Target, a secreted protein from Stenotrophomonas (possibly one domain of it): MKMSALPIGLTCALLMAPPVQAFPYVDLIDYPHQEANWDRFFALEGRLQHGFDAICGDTFCEGEYSDIRALRLRCSVDAVRGTVHECLWAFAASDLAVTPADGTVVARQPTWLCRLPLVAGTPVEAFHAALAARNPLHDPLPGTSQSAYDGLTECIY

Starting design, a 64-residue helical minibinder: MTIVEQLEKFVKEEASDEQYELFLEQLAEAKASFGDNPTLEQIMYYSNIENKKAIHKFERKLAQ

Computed backbone of the complex, before any changes:
């Protein structure tokens, strides 16, 4: 009669990872490497702003507002998957008008928040690669024929 | 203190004198277009890349 009880050491480093819960969405500016990403993000934003400025006079700026400015692009990233969740692109105009009835000069300062027409699950690196040209405004976004420009036509008009 | 005044202080304390003087020129352009309290987005429109980075660092500190 023999009892060989090997204590199977469930001693338990298995219990659980520490509960390090980060919020899963981060700013594209900081993904994946914080300050190391800032140059490429601001270059991307600058390329889009330049692309808009180049066409505004012949398109969006022929209407009610002649001085629409492309401001900040802000994108959220699913940090677990490394995918762009959504991007909004902010625009503003500033104009002065004379009220014909009483001569009052009034300021008009509209803003727009335009969504980029991204497909779900767009990888961050594919997003940067698709917008790498000097003027990426009309370049197709990953996995679609739609561009940043296509998002503007429904938003600003 | 307004957000713009806090930002001015932050850039003055963190940047070189040369970067700070350029920031003041860029801020003046934003104020000429948008009034005395432009948003950070409006200031960044006129900013070079180094001052955009400074403004983003400032935003991160506010969000702490």
């Amino acid at each position: 009669m023999k009892m060989s009880a090997l204590p199977i050491g469930l001693t338990c480093a298995l219990l659980m990872a520490p509960p390090v819960q980060a919020f899963p969405y981060v700013d594209l500016i900081d993904y994946p490497h914080q300050e190391a990403n800032w140059d490429r993000f601001f270059a991307l934003e600058g390329r889009l702003q330049h692309g808009f400025d180049a066409i505004c006079g012949d398109t969006f700026c022929e209407g009610e507002y002649s001085d629409i400015r492309a401001l900040r692009l802000r994108c959220s990233v699913d940090a677990v998957r490394g995918t762009v969740h959504e991007c909004l692109w902010a625009f503003a105009a500033s104009d002065l008008a004379v009220t014909p009835a009483d001569g009052t000069v009034v300021a008009r300062q509209p803003t727009w928040l335009c969504r980029l027409p991204l497909v779900a699950g767009t990888p961050v690196e594919a997003f940067h690669a698709a917008l790498a040209a000097r003027n990426p405004l009309h370049d197709p976004l990953p996995g679609t024929s739609q561009s940043a420009y296509d998002g503007l036509t429904e938003c600003i008009y | 203190m307004t957000i713009v005044e806090q930002l001015e202080k932050f850039v003055k304390e963190e940047a070189s004198d040369e970067q700070y003087e350029l920031f003041l020129e860029q801020l003046a352009e934003a104020k000429a277009s948008f009034g005395d309290n432009p948003t950070l987005e409006q200031i960044m429109y006129y900013s070079n890349i180094e001052n955009k980075k400074a403004i983003h660092k400032f935003e991160r500190k506010l969000a702490q």

The site spans two kinds of target surface. Its helical side presents Ile29, Trp38 and Phe42 among the acidic Asp30, Glu35, Asp39 and Glu45. Alongside runs a strand carrying Ala70, Leu71 and the positively charged Arg69, Arg72 and Arg74.

All structures and binding effects here are computed, not measured. Every mutation is in the binder, and each design is made from the best design so far and compared with it.

## Design 1: p.Arg60Pro

What happens when proline replaces Arg60 in binder helix 4?

Result: Predicted affinity is far lower. Arg60 hydrogen-bonds to target Gln34, whereas the mutant has no reliable placement on the target. Proline cannot supply that bond and probably also distorts the helix.

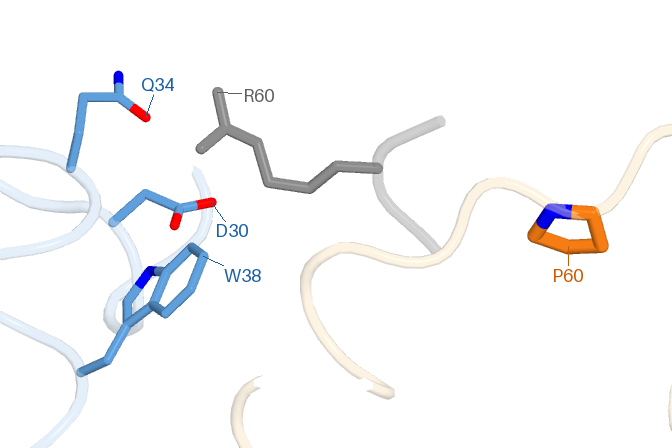
The p.Arg60Pro variant laid onto the earlier pose, with the old side chain in gray, the new one in orange, and target Asp30, Gln34 and Trp38 in blue. Only one of the repeated predictions is pictured each time, with dashes for its possible hydrogen bonds; a bond that most other predictions lack is treated as absent in the text.

## Design 2: p.Lys53Thr

How does threonine fare in place of Lys53 in helix 4?

Result: The design is predicted to bind much more weakly. Lys53 lies against target Trp38 and Phe42 and forms a salt bridge with target Asp39. The mutant's pose is uncertain, but short, neutral threonine seems unsuited to either role.

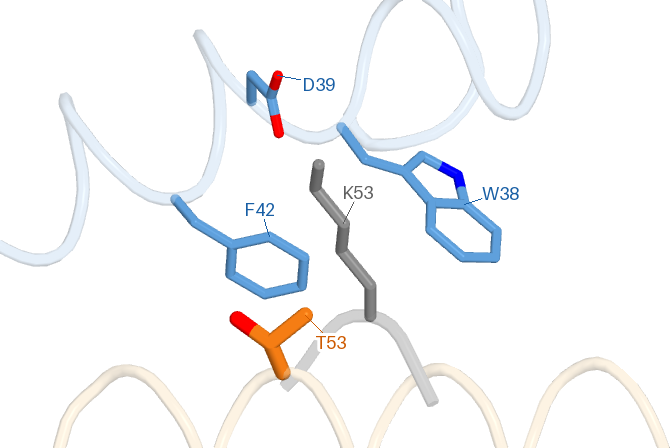
The p.Lys53Thr mutation with target Trp38, Asp39 and Phe42.

## Design 3: p.Lys52Ile

What if the neighboring Lys52 becomes isoleucine?

Result: This is predicted to destabilize the complex greatly. Lys52 rests against target Phe42, and no dependable pose emerges with isoleucine. A branched hydrophobic side chain may fit beside that ring less easily than a long, flexible one.

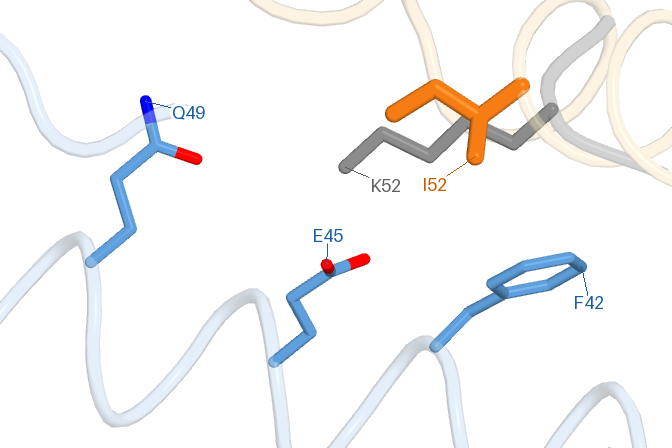
The p.Lys52Ile mutation with target Phe42, Glu45 and Gln49.

## Design 4: p.Tyr45Trp

What does tryptophan do in place of Tyr45 in helix 3?

Result: The design is far inferior by the score. Tyr45 lies across target Arg69, Ala70 and Leu71. The larger ring may not fit against this strand, though the mutant's placement is too uncertain to tell.

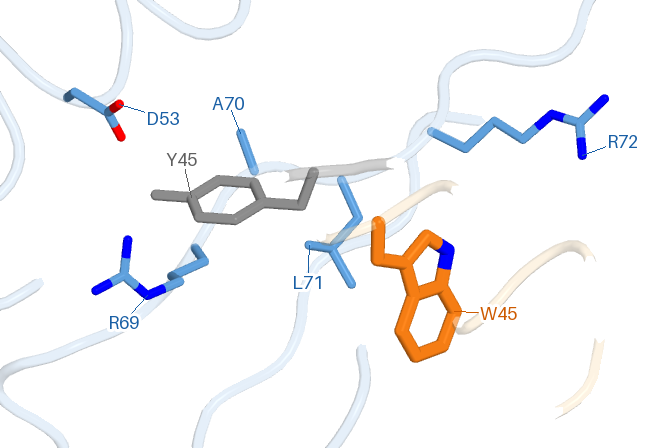
The p.Tyr45Trp mutation with target Asp53, Arg69, Ala70, Leu71 and Arg72.

## Design 5: p.Lys52Arg

How does arginine, also positively charged, compare with Lys52?

Result: Predicted affinity is lower. Arg52 still touches target Phe42 and adds a salt bridge to target Glu45 and a hydrogen bond to target Gln49. Binder Ile49 and His56 also gain contact with target Ala43 and Phe42, respectively. These gains do not explain the decline.

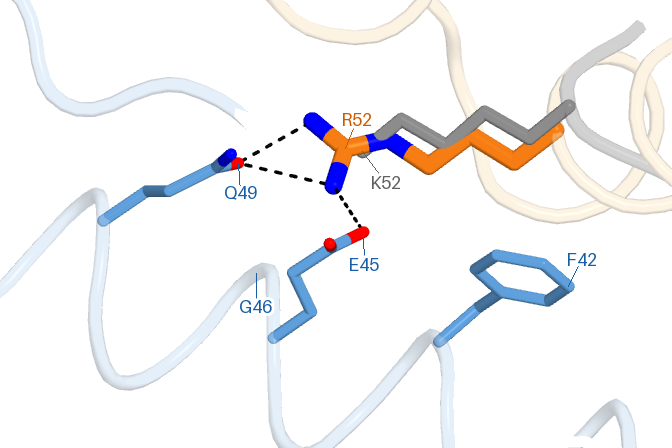
The p.Lys52Arg mutation with target Phe42, Glu45, Gly46 and Gln49.

## Design 6: p.Tyr46Ile

What follows from changing Tyr46 in helix 3 to isoleucine?

Result: Much weaker binding is predicted. Tyr46 hydrogen-bonds to target Arg69, while Ile46 makes no lasting target contact. Binder His56 gains contact with target Phe42, but that apparently cannot make up for tyrosine's reach and polar tip.

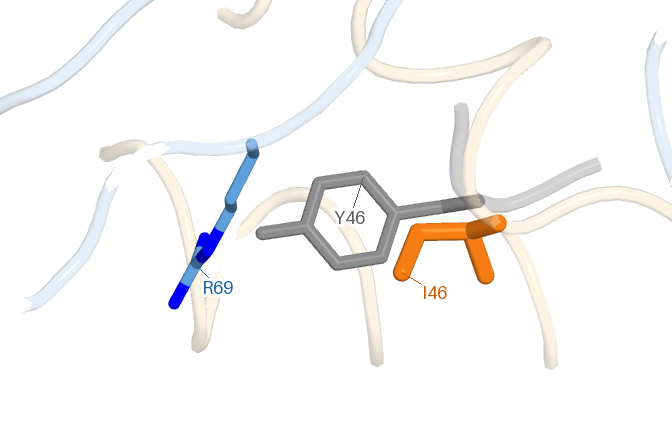
The p.Tyr46Ile mutation with target Arg69.

## Design 7: p.Glu41Lys

What if lysine reverses the charge of Glu41 in helix 3?

Result: The reversal is predicted to destabilize the complex severely. Glu41 sits against target Leu71 and Arg72, and the mutant cannot be placed with confidence. Repulsion between lysine and the arginine-rich strand is a likely cause.

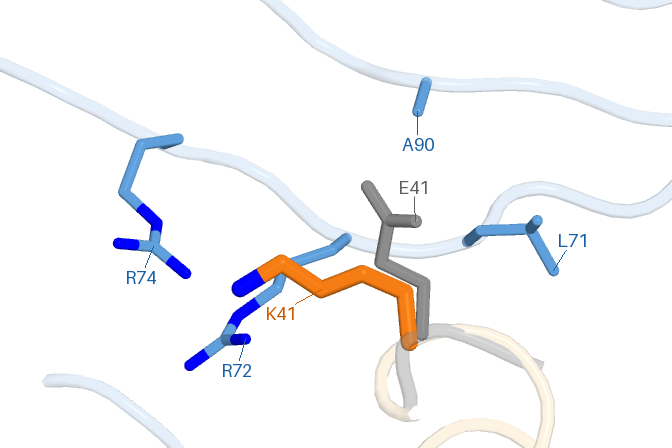
The p.Glu41Lys variant laid onto the earlier pose, with target Leu71, Arg72, Arg74 and Ala90.

## Design 8: p.Lys52Asp

How does the binder respond to aspartate in place of Lys52?

Result: Its predicted affinity is much lower. No trustworthy pose remains. Aspartate probably lacks the length to cover target Phe42 as lysine does, and it may be repelled by target Glu45.

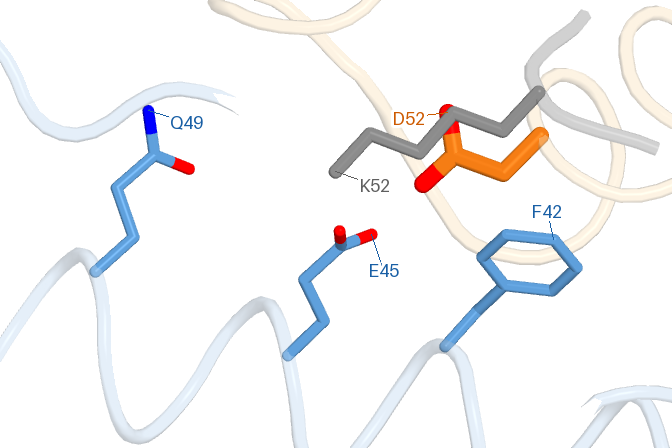
The p.Lys52Asp mutation with target Phe42, Glu45 and Gln49.

## Design 9: p.Met44Lys

What happens when Met44 in helix 3 becomes lysine?

Result: By the score, this design is far inferior. Met44 touches target Phe42 and Arg72, while the mutant's binding mode is unresolved. Lysine is similarly long and flexible, so its positive charge near that arginine is the likelier problem.

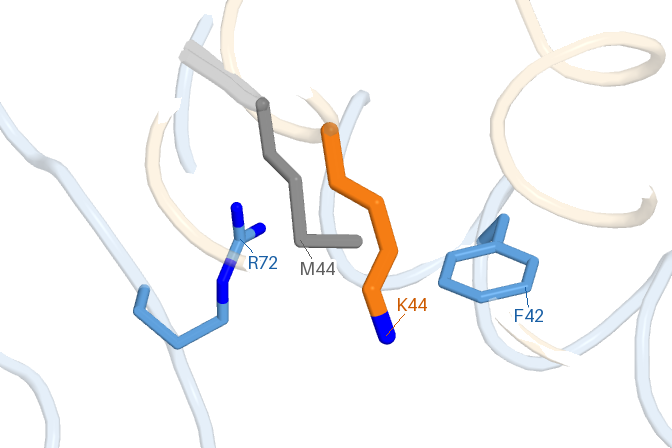
The p.Met44Lys mutation with target Phe42 and Arg72.

## Design 10: p.Lys53Asp

What is the effect of turning Lys53 into aspartate?

Result: The mutant is predicted to bind far more weakly. Its pose is unreliable, but an acid here would presumably repel target Asp39, lysine's salt-bridge partner. Like threonine, it also lacks the long stem that lies along target Trp38 and Phe42.

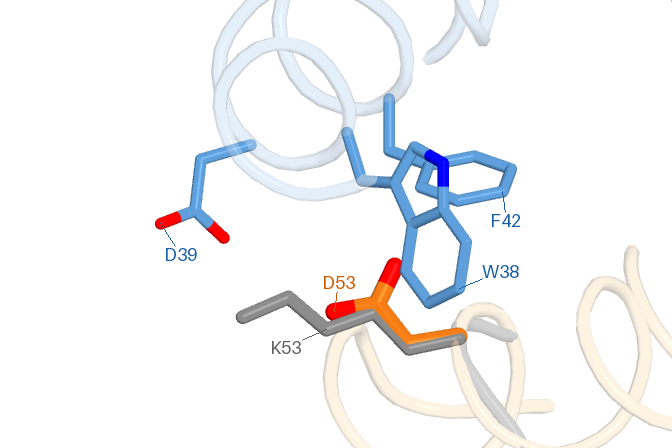
The p.Lys53Asp variant laid onto the earlier pose, with target Trp38, Asp39 and Phe42.

## Design 11: p.Ser33Arg

What if the small Ser33 in helix 2 becomes arginine?

Result: This is predicted to destabilize the complex. Serine's hydrogen bond to target Arg69 is lost. Arg33 reaches target Ser94 and forms a salt bridge with target Asp67, but its positive charge close to target Arg69 may outweigh those gains.

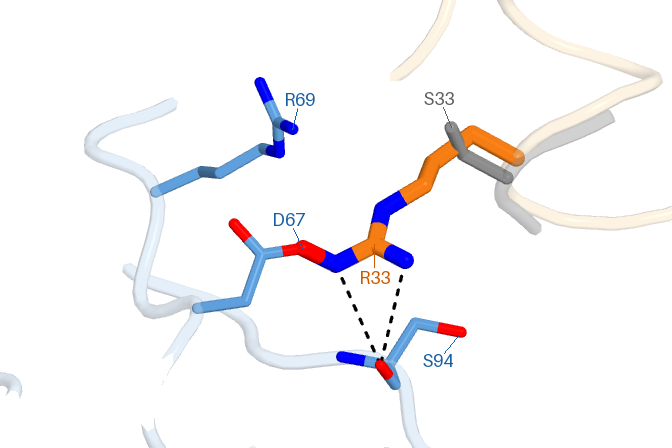
The p.Ser33Arg mutation with target Asp67, Arg69 and Ser94.

## Design 12: p.Phe34Gln

How does glutamine fare in place of Phe34 in helix 2?

Result: The design has lower predicted affinity. Phe34 leans against target Arg69, whereas Gln34 finds no stable partner. The ring's flat surface seems to matter more than the new contacts of binder Ile49 with target Ala43 and binder His56 with target Phe42.

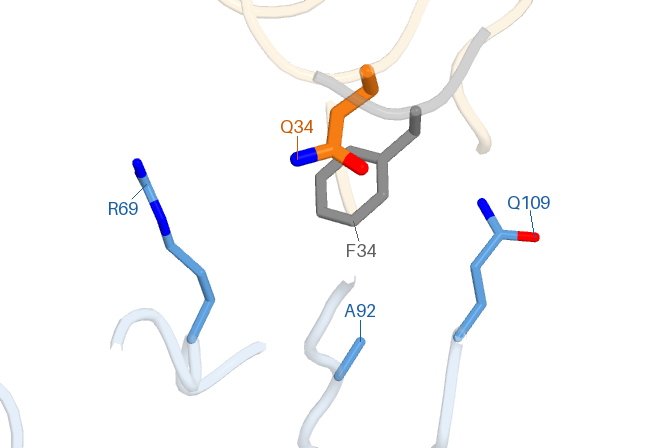
The p.Phe34Gln mutation with target Arg69, Ala92 and Gln109.

## Design 13: p.Glu59Lys

What does swapping Glu59 in helix 4 for lysine do?

Result: Binding is predicted to be weaker. Glu59 forms salt bridges with target Arg72 and Arg74, while Lys59 puts a like charge beside the latter. Binder Glu41 gains a salt bridge to target Arg72, which may partly compensate.

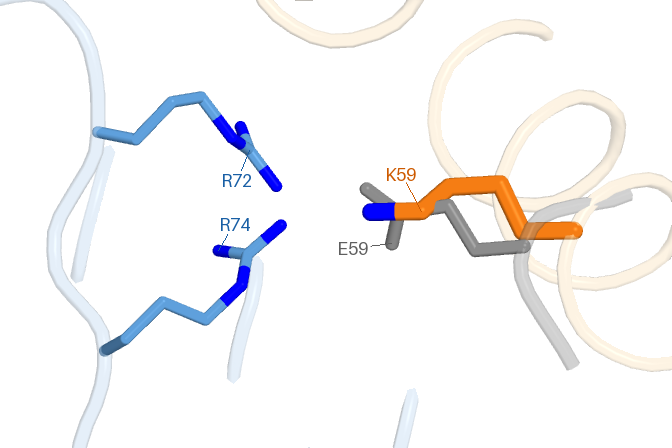
The p.Glu59Lys mutation with target Arg72 and Arg74.

## Design 14: p.Tyr45Met

How does flexible methionine compare with Tyr45?

Result: It is inferior by the score, leaving the starting sequence as the best design so far. Met45 keeps contact with target Arg69 and Leu71 but loses target Ala70. Together with the tryptophan result, this suggests that the strand suits a ring of tyrosine's size.

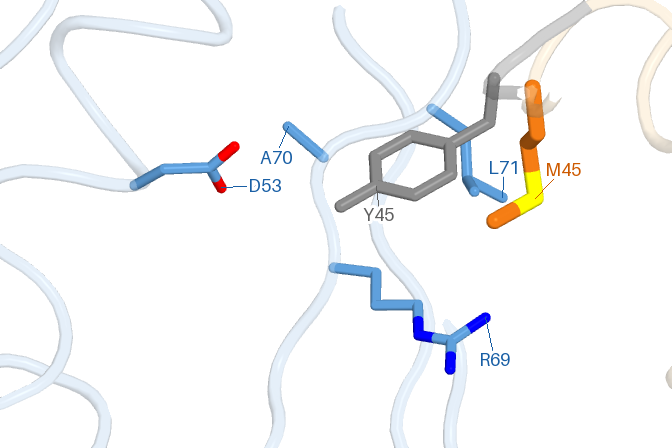
The p.Tyr45Met mutation with target Asp53, Arg69, Ala70 and Leu71.

## Design 15: p.His56Tyr

What happens when tyrosine replaces His56 in helix 4?

Result: The mutant is predicted to bind more tightly and becomes the best design so far. Tyr56 keeps histidine's contacts with target Ile29 and Trp38 and its hydrogen bond to target Asp30, and now also presses against target Asp30 and Phe42. The larger ring probably fills this patch better, even though binder Met44 loses contact with target Arg72 and binder Glu59 loses its salt bridge to target Arg74.

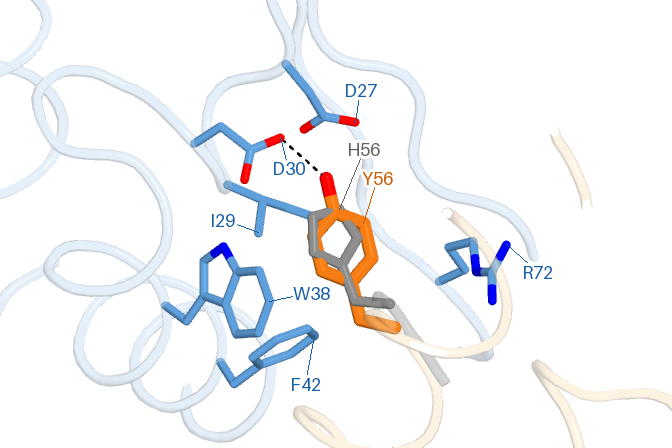
The p.His56Tyr mutation with target Asp27, Ile29, Asp30, Trp38, Phe42 and Arg72.

## Design 16: p.Lys57Phe

With Tyr56 in place, what if Lys57 in helix 4 becomes phenylalanine?

Result: Predicted affinity is lower, so lysine stays. Both side chains touch target Trp38, and the contacts leave the difference unexplained. Lysine's charge may suit the acidic surroundings better.

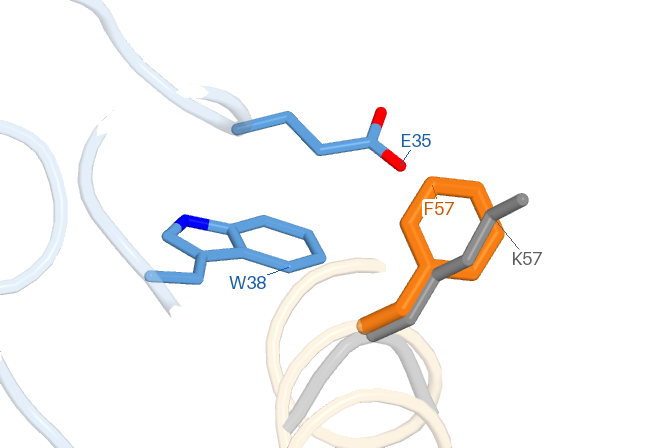
The p.Lys57Phe mutation with target Glu35 and Trp38.

## Design 17: p.Lys53Arg

How does arginine compare with Lys53?

Result: Predicted affinity is essentially unchanged, and lysine is kept. Arg53 preserves the contacts with target Trp38 and Phe42 and the salt bridge to target Asp39, adding another to target Glu35. Binder Glu59 regains target Arg74, while binder Met44 and Ile49 lose target Phe42 and Ala43, respectively. A long, positive side chain appears to be what this position needs.

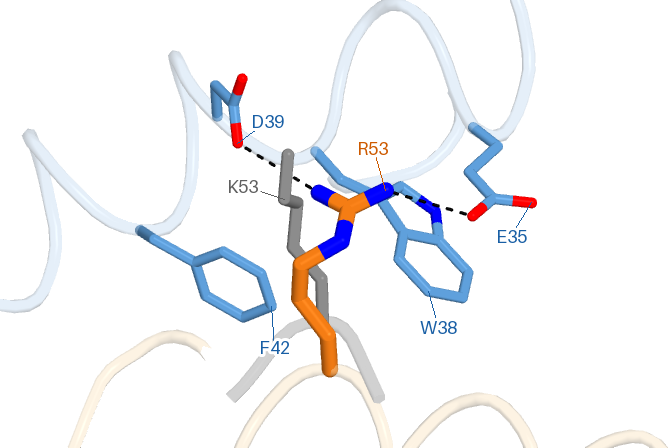
The p.Lys53Arg mutation with target Glu35, Trp38, Asp39 and Phe42.

## Design 18: p.Met44His

What is the effect of histidine in place of Met44?

Result: The mutation is predicted to stabilize the complex and is carried forward with Tyr56. Where Met44 touches only target Phe42, His44 also meets target Arg72 and Glu45, hydrogen-bonding to the latter. A polar, largely neutral ring may sit between these opposite charges more easily than lysine can.

Elsewhere, binder Ser33 gains a backbone hydrogen bond to target Ser94, and binder Phe34 reaches target Ala92 and Ser94. Some packing is lost, including that of binder Tyr56 against target Phe42.

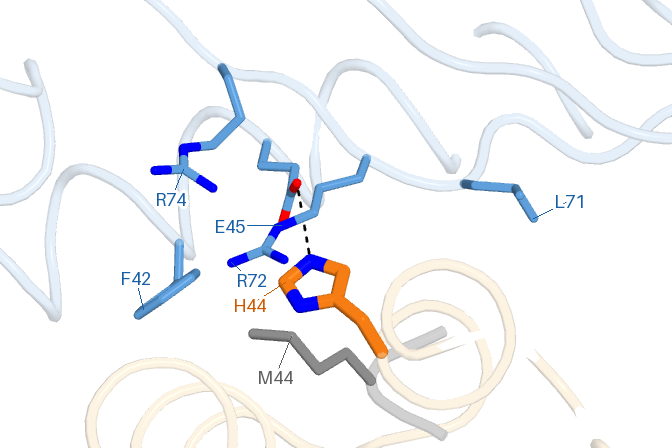
The p.Met44His mutation with target Phe42, Glu45, Leu71, Arg72 and Arg74.

## Design 19: p.Glu41Asp

What if Glu41 is shortened to aspartate?

Result: Predicted affinity is higher, and the mutation is kept. Asp41 still touches target Leu71 and Arg72 and now forms a salt bridge with that arginine, suggesting that the shorter acid places its charge better. Binder Tyr56 gains contact with target Phe42 and Arg72 but loses its hydrogen bond to target Asp30. Binder His44 leaves target Phe42, and binder Glu50 no longer lies close to the like-charged target Asp39.

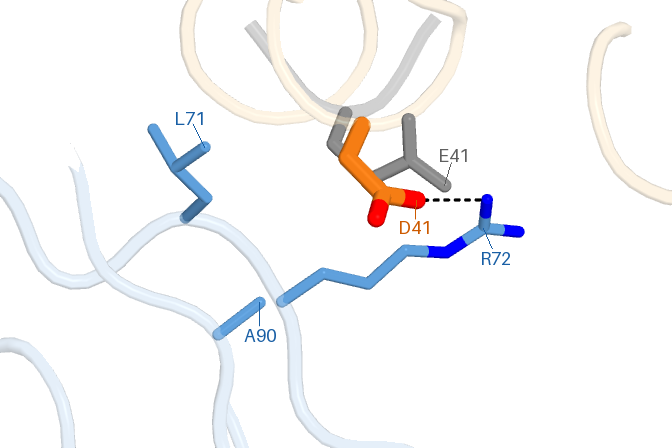
The p.Glu41Asp mutation with target Leu71, Arg72 and Ala90.

## The final design

Design 19 is the best overall. It combines p.His56Tyr, p.Met44His and p.Glu41Asp, has a confidently modelled interface, and is predicted to bind far more tightly than the starting design.

Final sequence: MTIVEQLEKFVKEEASDEQYELFLEQLAEAKASFGDNPTLDQIHYYSNIENKKAIYKFERKLAQ

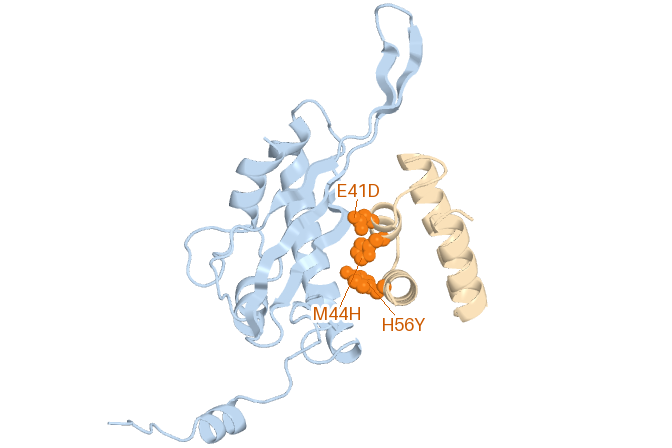
The whole final complex, with the target in pale blue, the binder in pale orange, and the side chains that differ from the start as orange spheres.

## What does this target want from a binder?

Facing the target's basic strand, the predictions favor acids and aromatic rings. Binder Asp41 pairs with target Arg72, and binder Glu59 with target Arg72 and Arg74. Binder Phe34, Tyr45 and Tyr46 gather around target Arg69, with Tyr45 also covering target Ala70 and Leu71. At binder position 44, histidine is preferred, linking target Glu45 and Arg72.

Facing the target's helical side, they favor tyrosine at binder position 56, against target Ile29, Trp38 and Phe42. Around it they favor long, positive side chains, whose stems can cover aromatic rings amid acidic neighbors: lysine at binder positions 52 and 57, and lysine or arginine at 53.

The predictions argue against positive charge at binder positions 33, 41, 44 and 59, short or acidic residues at 52 and 53, and proline at 60. They also disfavor removing the rings at 34, 45 and 46, enlarging the ring at 45, or adding phenylalanine at 57. As arginine at binder positions 52 and 53 shows, an extra salt bridge does not by itself raise predicted affinity.